Nanobody recognition of a charged helix and strand surface on an acylphosphatase

A protein surface that mixes charged and nonpolar groups poses a problem of compensation. Its charges are well solvated by water, so a binder must offer them suitable partners while covering the hydrocarbon between them. Here such a surface belonged to an acylphosphatase from Planctomycetota, and the binder was a 126-residue nanobody. All structures and outcomes were computed, and no affinity was measured.

Target sequence: MNESSEETGRRLRVIYHGRVQGVGFRFTTASLARRYPVVGYVRNVPNGTVELVVEGEAGAVDEFLQAIERTFRGYIHNWDVVELPPGERFERFEIRY

Starting nanobody: QVQLQESGGGLVMTGGSLRLSCAVSGRSILNFTMAWFRQAPGKEREFVSGMRWATGVTYSADSVKDRFTISRDKTKNTVYLQMNSLKPEDTAVYYCAASNSFLTPLGPDQDEYDYWGQGTQVTVSS

Computed backbone of the complex, before any changes:
Amino acid sequence: MNESSEETGRRLRVIYHGRVQGVGFRFTTASLARRYPVVGYVRNVPNGTVELVVEGEAGAVDEFLQAIERTFRGYIHNWDVVELPPGERFERFEIRY
Amino acid sequence: QVQLQESGGGLVMTGGSLRLSCAVSGRSILNFTMAWFRQAPGKEREFVSGMRWATGVTYSADSVKDRFTISRDKTKNTVYLQMNSLKPEDTAVYYCAASNSFLTPLGPDQDEYDYWGQGTQVTVSS
């Protein structure tokens, strides 16, 4: 029971390292995002990593991130997370190129 | 080098309150799963409460969920355990623990935690 997570929202940038490009990561992440009330984007970075920016209620973001990690277990070697300040407004979750 | 430093323990009467603190130094803790464990004399170390730092999502053991609250101060890289309505059975050494993994389950598996503090004694007298 997670009552202490009543904060209204989270806005995070996650950088995924590992075998994360060329394995359907962006498509699968966008598909997973449809199951959660989250918005933002996922894109490939030229250095071989994947950038995810996600915004939503804390519990929804947590469940979404766990779904990604579970789906790509064995492919993700490491990841970095930062909290983003207020900024770009998102209306949906999309793949960016 | 990651270091966890607990404070706030002490002697308190039954029904009293304490707040434990765990200050984290050495690196960014945004990826961390944080937890409090406790160990009474002659018993196995047991999970008390945990938190995913980045999202703030928490989980507490059933035995304490109505009395203990885990929280954080993002500006101080510090996790707290607010302990209310303390009972003699809460007497234990309380440990702060951390894992550099978002997938670490919020729960009892102490082998999932990479970093541990030295512990702080909490004693609840009758």
């Amino acid at each position: 029971m997670n009552e202490s997570s009543e904060e209204t929202g989270r806005r995070l940038r996650v950088i995924y390292h590992g075998r994360v490009q060329g394995v359907g990561f962006r498509f699968t992440t966008a598909s997973l995002a449809r199951r959660y009330p989250v918005v933002g984007y996922v894109r490939n970075v030229p250095n071989g990593t994947v950038e995810l920016v996600v915004e939503g209620e804390a519990g929804a973001v947590d469940e979404f991130l766990q779904a990604i990690e579970r789906t790509f277990r064995g492919y993700i070697h490491n990841w970095d997370v930062v909290e983003l300040p207020p900024g770009e407004r998102f209306e949906r979750f999309e793949i960016r190129y | 080098q990651v270091q966890l430093q607990e404070s706030g323990g002490g002697l308190v009467m039954t029904g009293g309150s304490l707040r434990l603190s765990c200050a984290v130094s050495g690196r960014s803790i945004l990826n961390f799963t944080m937890a409090w464990f406790r160990q009474a004399p002659g018993k196995e170390r047991e999970f008390v409460s945990g938190m995913r730092w980045a999202t703030g999502v928490t989980y507490s053991a059933d035995s304490v969920k109505d009395r203990f609250t885990i929280s954080r101060d993002k500006t101080k890289n510090t996790v707290y355990l607010q302990m209310n309505s303390l009972k003699p059975e809460d007497t234990a050494v309380y440990y702060c623990a951390a894992s550099n993994s978002f997938l670490t389950p919020l729960g009892p598996d102490q082998d999932e935690y990479d970093y541990w503090g030295q512990g702080t004694q909490v004693t609840v007298s009758s």

Numbering runs sequentially along each chain, without an antibody scheme. In the starting model, the nanobody's CDR1 lay against target Trp79 and Val81, and its CDR2 met Arg10 and Asp62. CDR3 reached Trp79 and the helix bearing Asp62, Leu65, Gln66 and Glu69. Each round altered the parent, meaning the best design up to that point.

1. V57L+L103K: a far worse binder, by prediction. In the parent, Val57 of CDR2 had rested against target Asp62, and Leu103 of CDR3 against Glu69. Lysine might have paired with that glutamate, but the variant had no reliable bound structure, so neither change could be blamed individually. The starting design remained the parent.

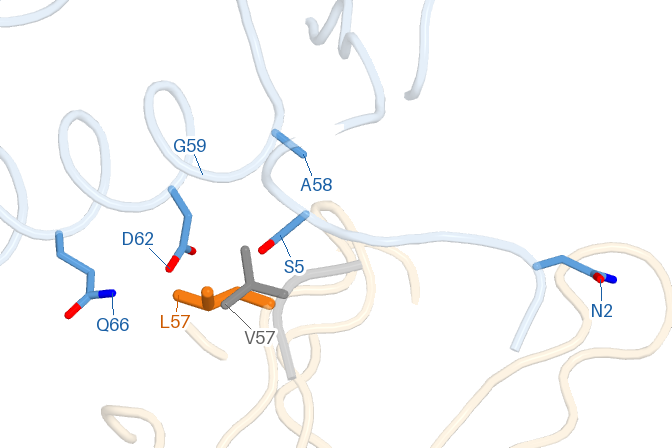
V57L near target Ala58, Gly59 and Asp62, with the old side chain in gray, the new one in orange and target residues in blue. Throughout, dashed lines are the polar contacts of just the one model drawn; the description keeps to bonds found in a majority of the models.

2. For V57I+F102Q, predicted binding worsened sharply. Isoleucine added one carbon beside target Asp62, while glutamine replaced a CDR3 ring that had touched the target's Asp62, Leu65, Gln66 and Trp79. No dependable complex emerged. Putting a polar amide in place of the ring that bridged helix and strand was the likelier cause.

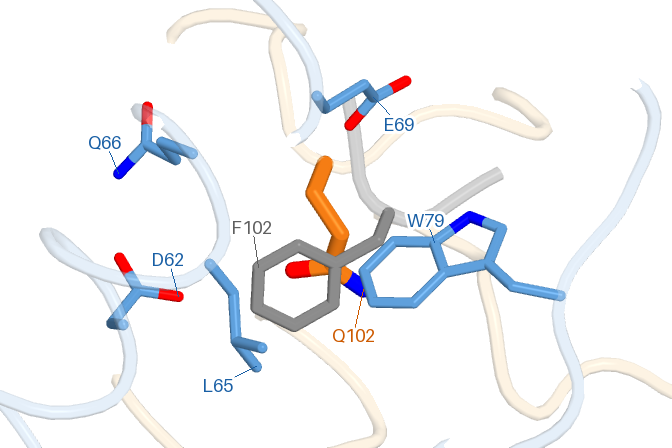
F102Q among target Asp62, Leu65, Gln66 and Trp79.

3. R52Y+T58F probably left the nanobody binding much less tightly. Arg52 of CDR2 had formed a salt bridge with target Asp62, which neutral tyrosine could not reproduce. Neighbouring in the same loop, Thr58 had only grazed the target's Asn2 and Ser4. The binding mode became uncertain, leaving lost charge and added aromatic bulk as possible explanations.

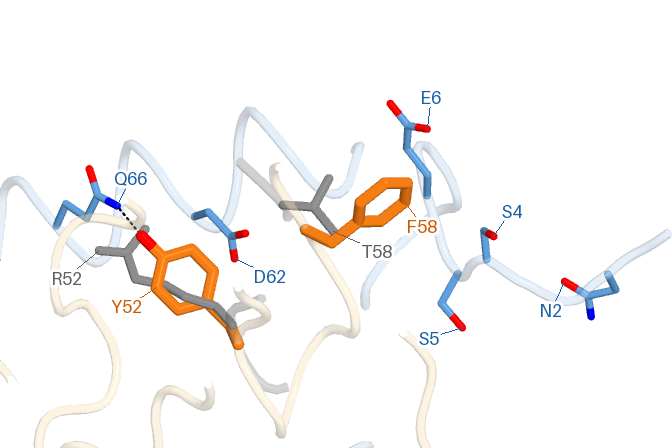
R52Y+T58F with target Asn2, Ser4, Asp62 and Gln66.

4. Under L30R+G56T+Y59K, the modelled interface became far weaker. Leu30 of CDR1 had lain on target Val81. In CDR2, Gly56 had brushed the target's Ser4, Ser5 and Arg10, and Tyr59 had made no lasting contact. The variant added two positive charges and replaced a flexible glycine with a branched residue, but without a credible pose these effects could not be separated.

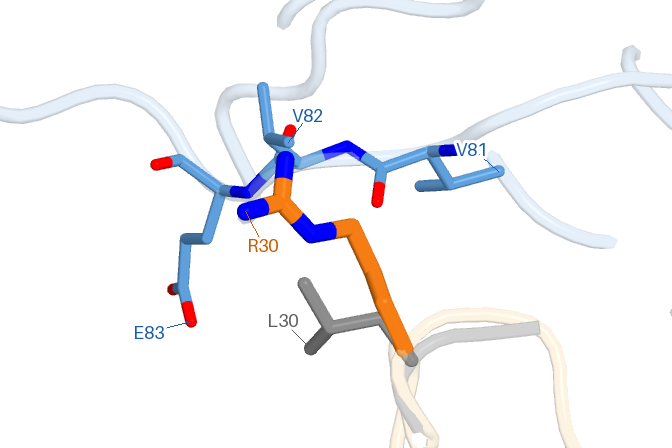
L30R beside target Val81, Val82 and Glu83, with the variant laid onto the parent's pose.

5. What T55M+T58Y+F102V did to predicted binding was to reduce it greatly. Thr55 of CDR2 had hydrogen-bonded to target Asp62 and, through its backbone, to Arg10. Methionine lacked its hydroxyl, valine offered less nonpolar surface than Phe102, and tyrosine enlarged the marginal position 58. The complex could not be placed with confidence, plausibly because two central contacts were disturbed together.

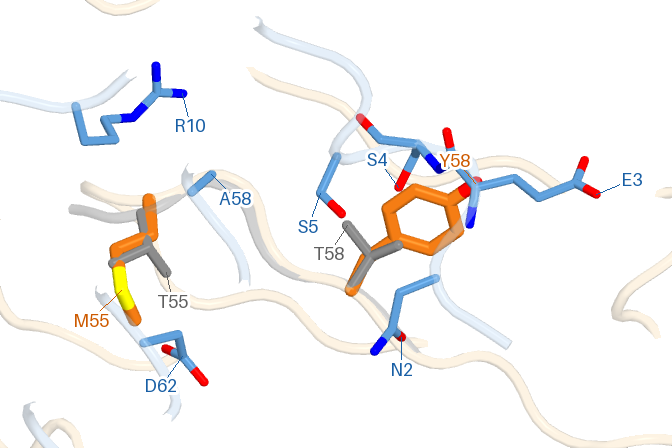
T55M+T58Y near target Ser4, Arg10, Ala58 and Asp62, overlaid on the parent's pose.

6. L30F+T55S+L103Y: a much poorer binder in the calculation. Aromatic rings replaced the leucines that had faced target Val81 and Glu69. Serine kept the hydroxyl of Thr55 but lost its methyl group, which may have helped it fit against target Asp62. With no trustworthy pose, that reading remained tentative.

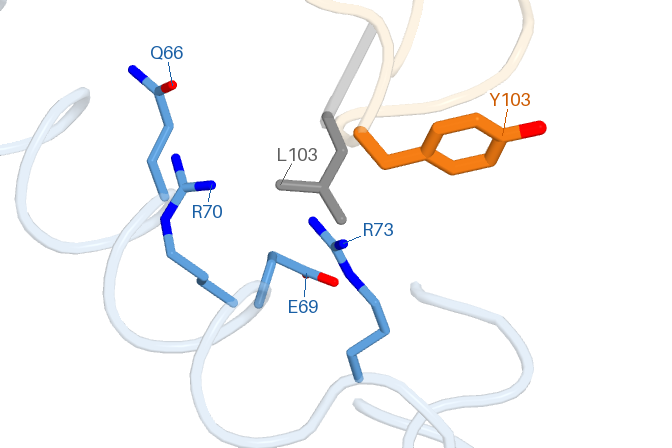
L103Y near target Gln66, Glu69, Arg70 and Arg73, superimposed on the parent's pose.

7. With V57I+Y59D+L103R, predicted binding held about level, and the parent was kept. Ile57 reached target Ala58 and Gly59 as well as Asp62, while Asp59, like the tyrosine before it, stayed out of steady contact. Arg103 lost the leucine's contact with target Glu69 and formed no lasting salt bridge, although the binder's Thr104 now touched target Gln66. Gains and losses may have cancelled. Because V57I was tolerated here, suspicion for round 2 fell further on F102Q.

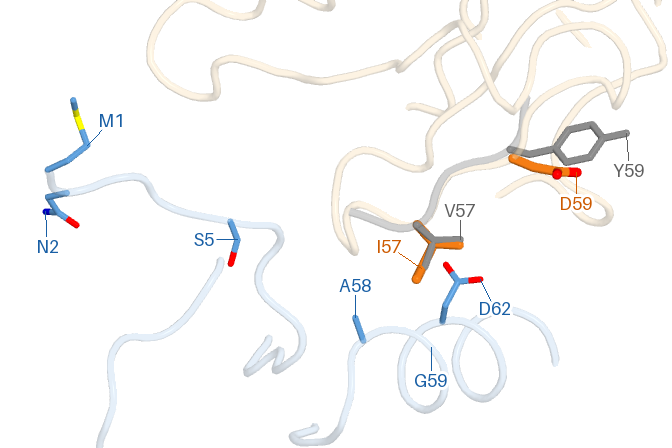
V57I+Y59D with target Asn2, Ala58, Gly59 and Asp62.

8. R52N+V57T was expected to leave the nanobody binding far less tightly. Both positions had faced target Asp62. Asparagine was too short and uncharged to reproduce the arginine's salt bridge, while threonine kept valine's shape but added a hydroxyl. No convincing pose resulted. As in round 3, Arg52 had been removed, which suggested that this parent depended on it.

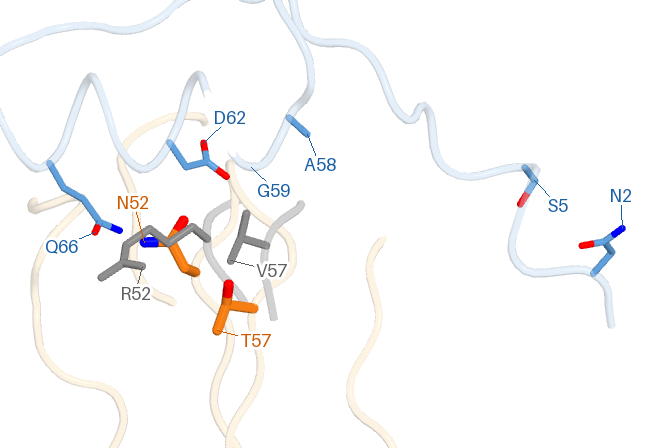
V57T+R52N near target Ala58, Gly59, Asp62 and Gln66.

9. Under A54Q+F102R+L103I, the computed interface weakened severely and no binding mode was established. Ala54 of CDR2 had used its backbone to bond to target Arg10, a close approach that may have left little room for glutamine. Isoleucine reshaped the side chain facing target Glu69. Arginine at 102 brought a charge toward the target's Leu65 and Trp79, probably a poor substitute for a nonpolar ring.

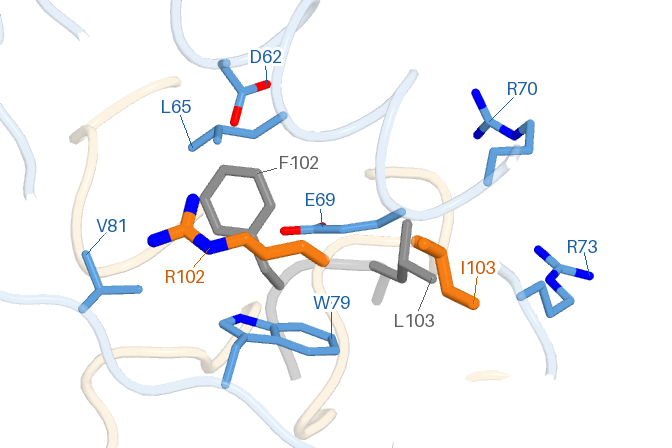
F102R+L103I with target Leu65, Glu69, Arg70 and Trp79.

10. The predicted effect of N31G+A54R+T58D was to reduce binding. Glycine removed the CDR1 side chain that had rested on target Trp79, and arginine at 54 put a long cation near target Arg10. Aspartate added charge at the peripheral position 58. Lost packing or repulsion could have been responsible, but the pose was too uncertain to tell.

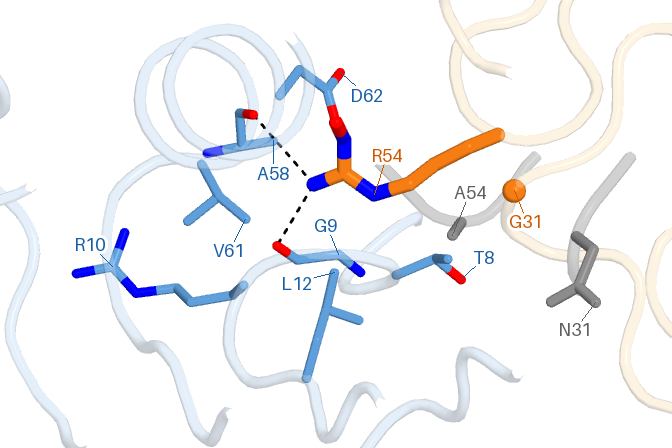
A54R+N31G with target Arg10, Leu12, Val61 and Asp62.

11. R52Y+S101F+F102A: a far weaker binder, as modelled. The variant gave up the cation paired with target Asp62 and the ring lying on Leu65 and Trp79. It placed a new ring at CDR3 position 101, where serine had only skimmed target Trp79. That ring evidently did not compensate, and no well-defined complex was found.

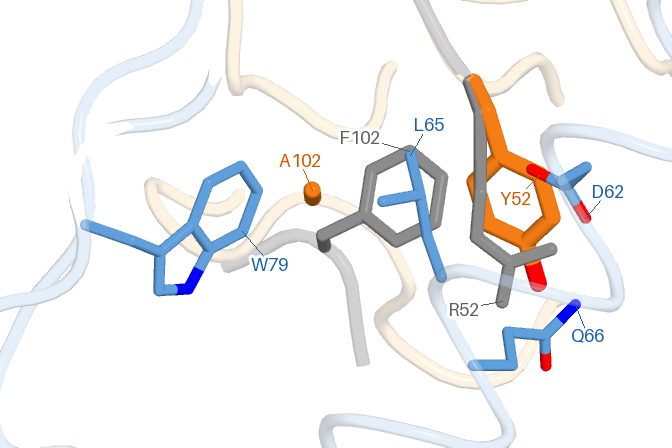
F102A+R52Y among target Asp62, Leu65, Gln66 and Trp79, shown on the parent's pose.

12. For T58S+P105S+D111E, predicted binding improved, and the variant became the parent. Ser58 lost the threonine's faint contact with target Asn2 and Ser4. CDR3 positions 105 and 111 had no steady contact before or after, but the binder's Leu103 gained packing on target Gln66. Replacing the rigid proline might have let CDR3 settle differently, though the contacts did not show which change helped.

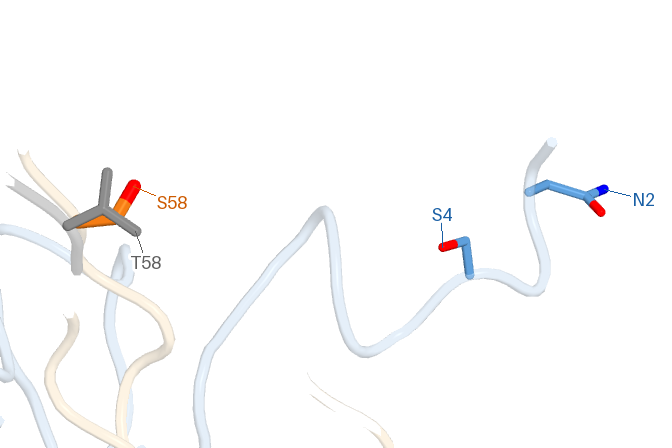
T58S beside target Asn2 and Ser4.

13. A54M+S101Y+L103Y probably loosened binding a great deal. In the new parent, Ala54 lay lightly against target Arg10, Leu12 and Val81, Ser101 hydrogen-bonded to target Glu69, and Leu103 covered the target's Gln66, Glu69 and Arg70. All three side chains grew, and no reliable pose remained. Crowding or loss of the serine's bond was a plausible cause, and the changes were dropped.

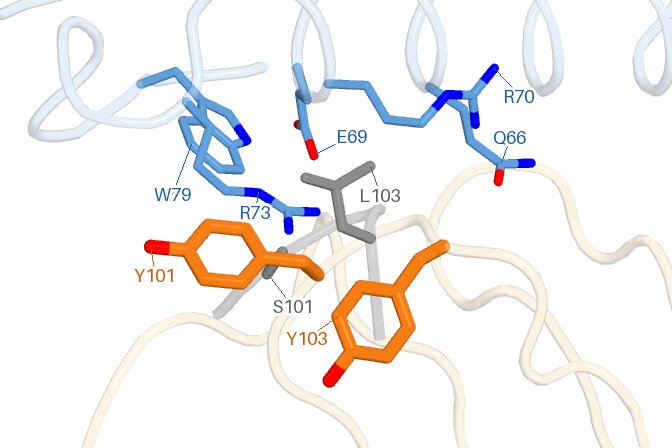
L103Y+S101Y near target Gln66, Glu69, Arg70 and Trp79.

14. Under L30M+L103Y, the modelled interface became neither clearly stronger nor weaker, so the parent stood. Methionine preserved the leucine's packing on target Val81 and Val82. Tyr103 kept target Gln66 and Glu69 but not Arg70. The binder's Arg52 gained a hydrogen bond to target Gln66, while its Thr55 lost contact with Val61, and its Phe102 lost packing on Gln66 and a backbone bond to Glu69. Tyrosine at 103 could thus be accommodated, which pointed to its companion changes in rounds 6 and 13.

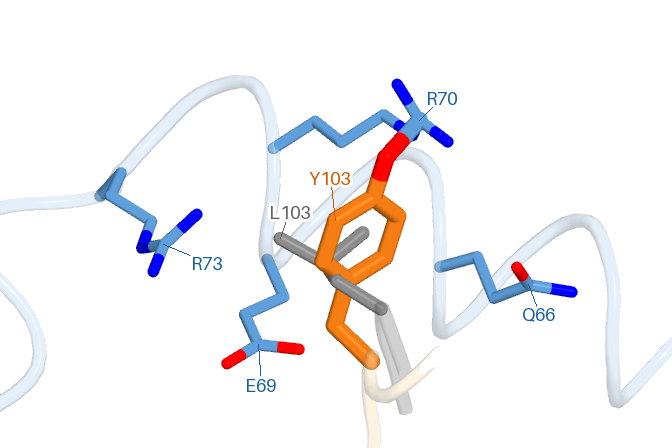
L103Y against target Gln66, Glu69, Arg70 and Arg73.

15. What L30R+S58K did to computed binding was to improve it, and both changes passed into the next parent. Arg30 still packed on target Val81, presumably through its methylene groups, but no longer on Val82. The binder's Ala54 now packed on Val81 too. Lys58 made no steady contact, though added positive charge may have suited this acid-rich surface at longer range. L30R was therefore unlikely to have been the sole trouble in round 4.

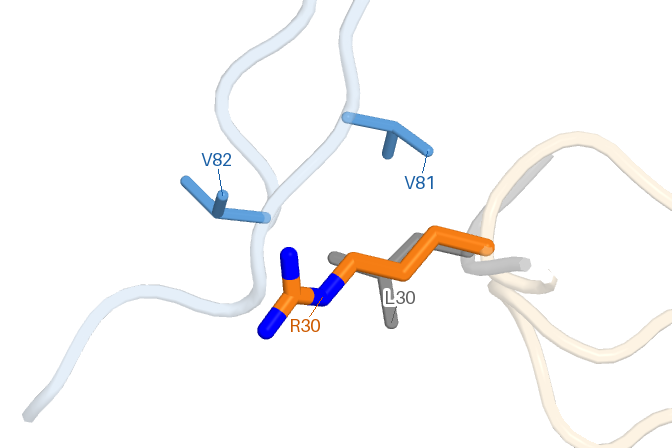
L30R beside target Val81 and Val82.

16. R30L+W53G+V57T: a better binder by prediction, adopted as the parent. The restored Leu30 again covered target Val81 and Val82. Thr57 exchanged valine's packing on target Ala58 and Asp62 for a hydrogen bond to Asp62. Position 53 in CDR2 had no steady contact as either residue, but removing its bulky indole may have let the loops shift. Arg27 of CDR1 gained a salt bridge to target Asp80 and a bond to the Trp79 backbone, and the binder's Asn31 now bonded to Trp79 through its own backbone. Ala54 lost its packing on target Val81, and Arg52 lost its salt bridge to Asp62, so that ion pair was not indispensable.

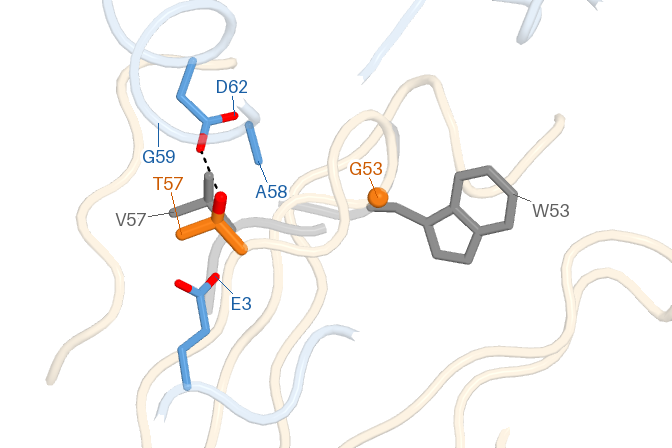
V57T+W53G with target Glu3, Ala58, Gly59 and Asp62.

17. With N31D+T57R+D109S, predicted binding worsened greatly, and the parent was retained. Asp31 kept hydrogen bonds to target Trp79 and Val81 but placed a negative charge against Asp80, which lost its salt bridge with the binder's Arg27. The binder's Thr55 also lost packing on target Arg10 and Ala58. Arg57 formed salt bridges with target Asp62 and Glu63, and Arg52 regained its own to Asp62, yet these did not compensate. Position 109 in CDR3 remained out of contact. Repulsion at Asp80 was the most evident explanation, although N31D was never tested alone.

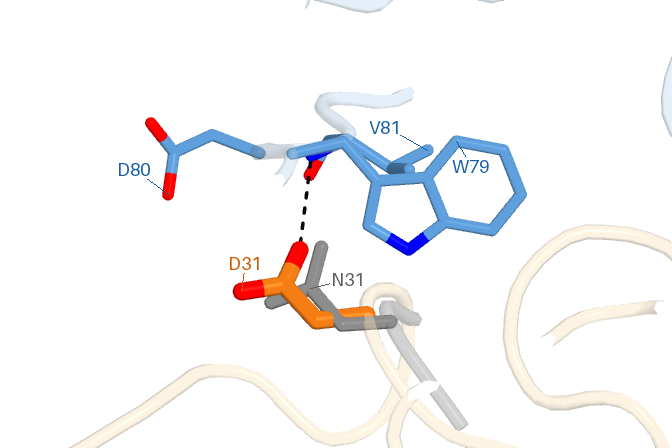
N31D beside target Trp79, Asp80 and Val81.

The best design overall came from round 16. It differed from the start by W53G+V57T+T58K+P105S+D111E, had a confidently modelled interface, and was predicted to bind far better.

Final nanobody: QVQLQESGGGLVMTGGSLRLSCAVSGRSILNFTMAWFRQAPGKEREFVSGMRGATGTKYSADSVKDRFTISRDKTKNTVYLQMNSLKPEDTAVYYCAASNSFLTSLGPDQEEYDYWGQGTQVTVSS

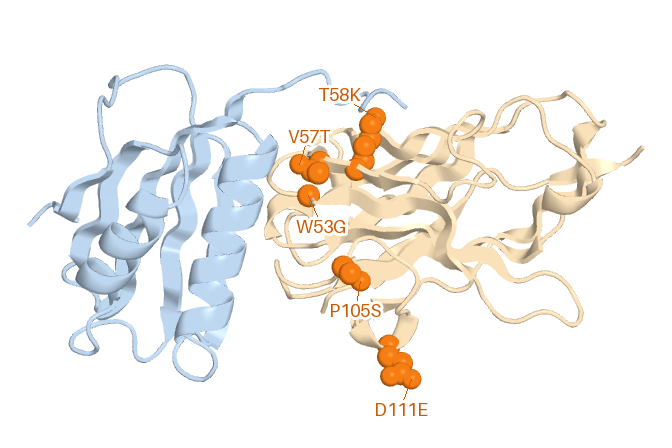
The final complex, with the target in pale blue, the nanobody in pale orange and side chains that differ from the start as orange spheres.

Since changes always came in groups, the preferences of this target were inferred rather than isolated. The predictions favored an aromatic ring at binder position 102, over target Leu65, Gln66 and Trp79, as every variant lacking Phe102 fared far worse. They favored small hydroxyl side chains at the helix's acids, with Thr55 and Thr57 bonding to target Asp62 and Ser101 to Glu69. Leucines at 30 and 103 covered the target's Val81 and Val82 and its Gln66, Glu69 and Arg70, respectively, though both positions accepted other large residues. Along the strand, the preferred arrangement was a neutral Asn31 bonding to target Trp79 and Val81, with Arg27 paired to Asp80. Framework Arg72 and Lys74 added salt bridges to target Glu7 and Glu83.

The predictions argued against an acid at binder position 31, bulky residues at 54 or 101, and replacing Thr55. They also favored keeping Arg52, even though its salt bridge came and went. Extra ion pairs did not guarantee a gain, and positions without steady target contact changed in every variant predicted to improve.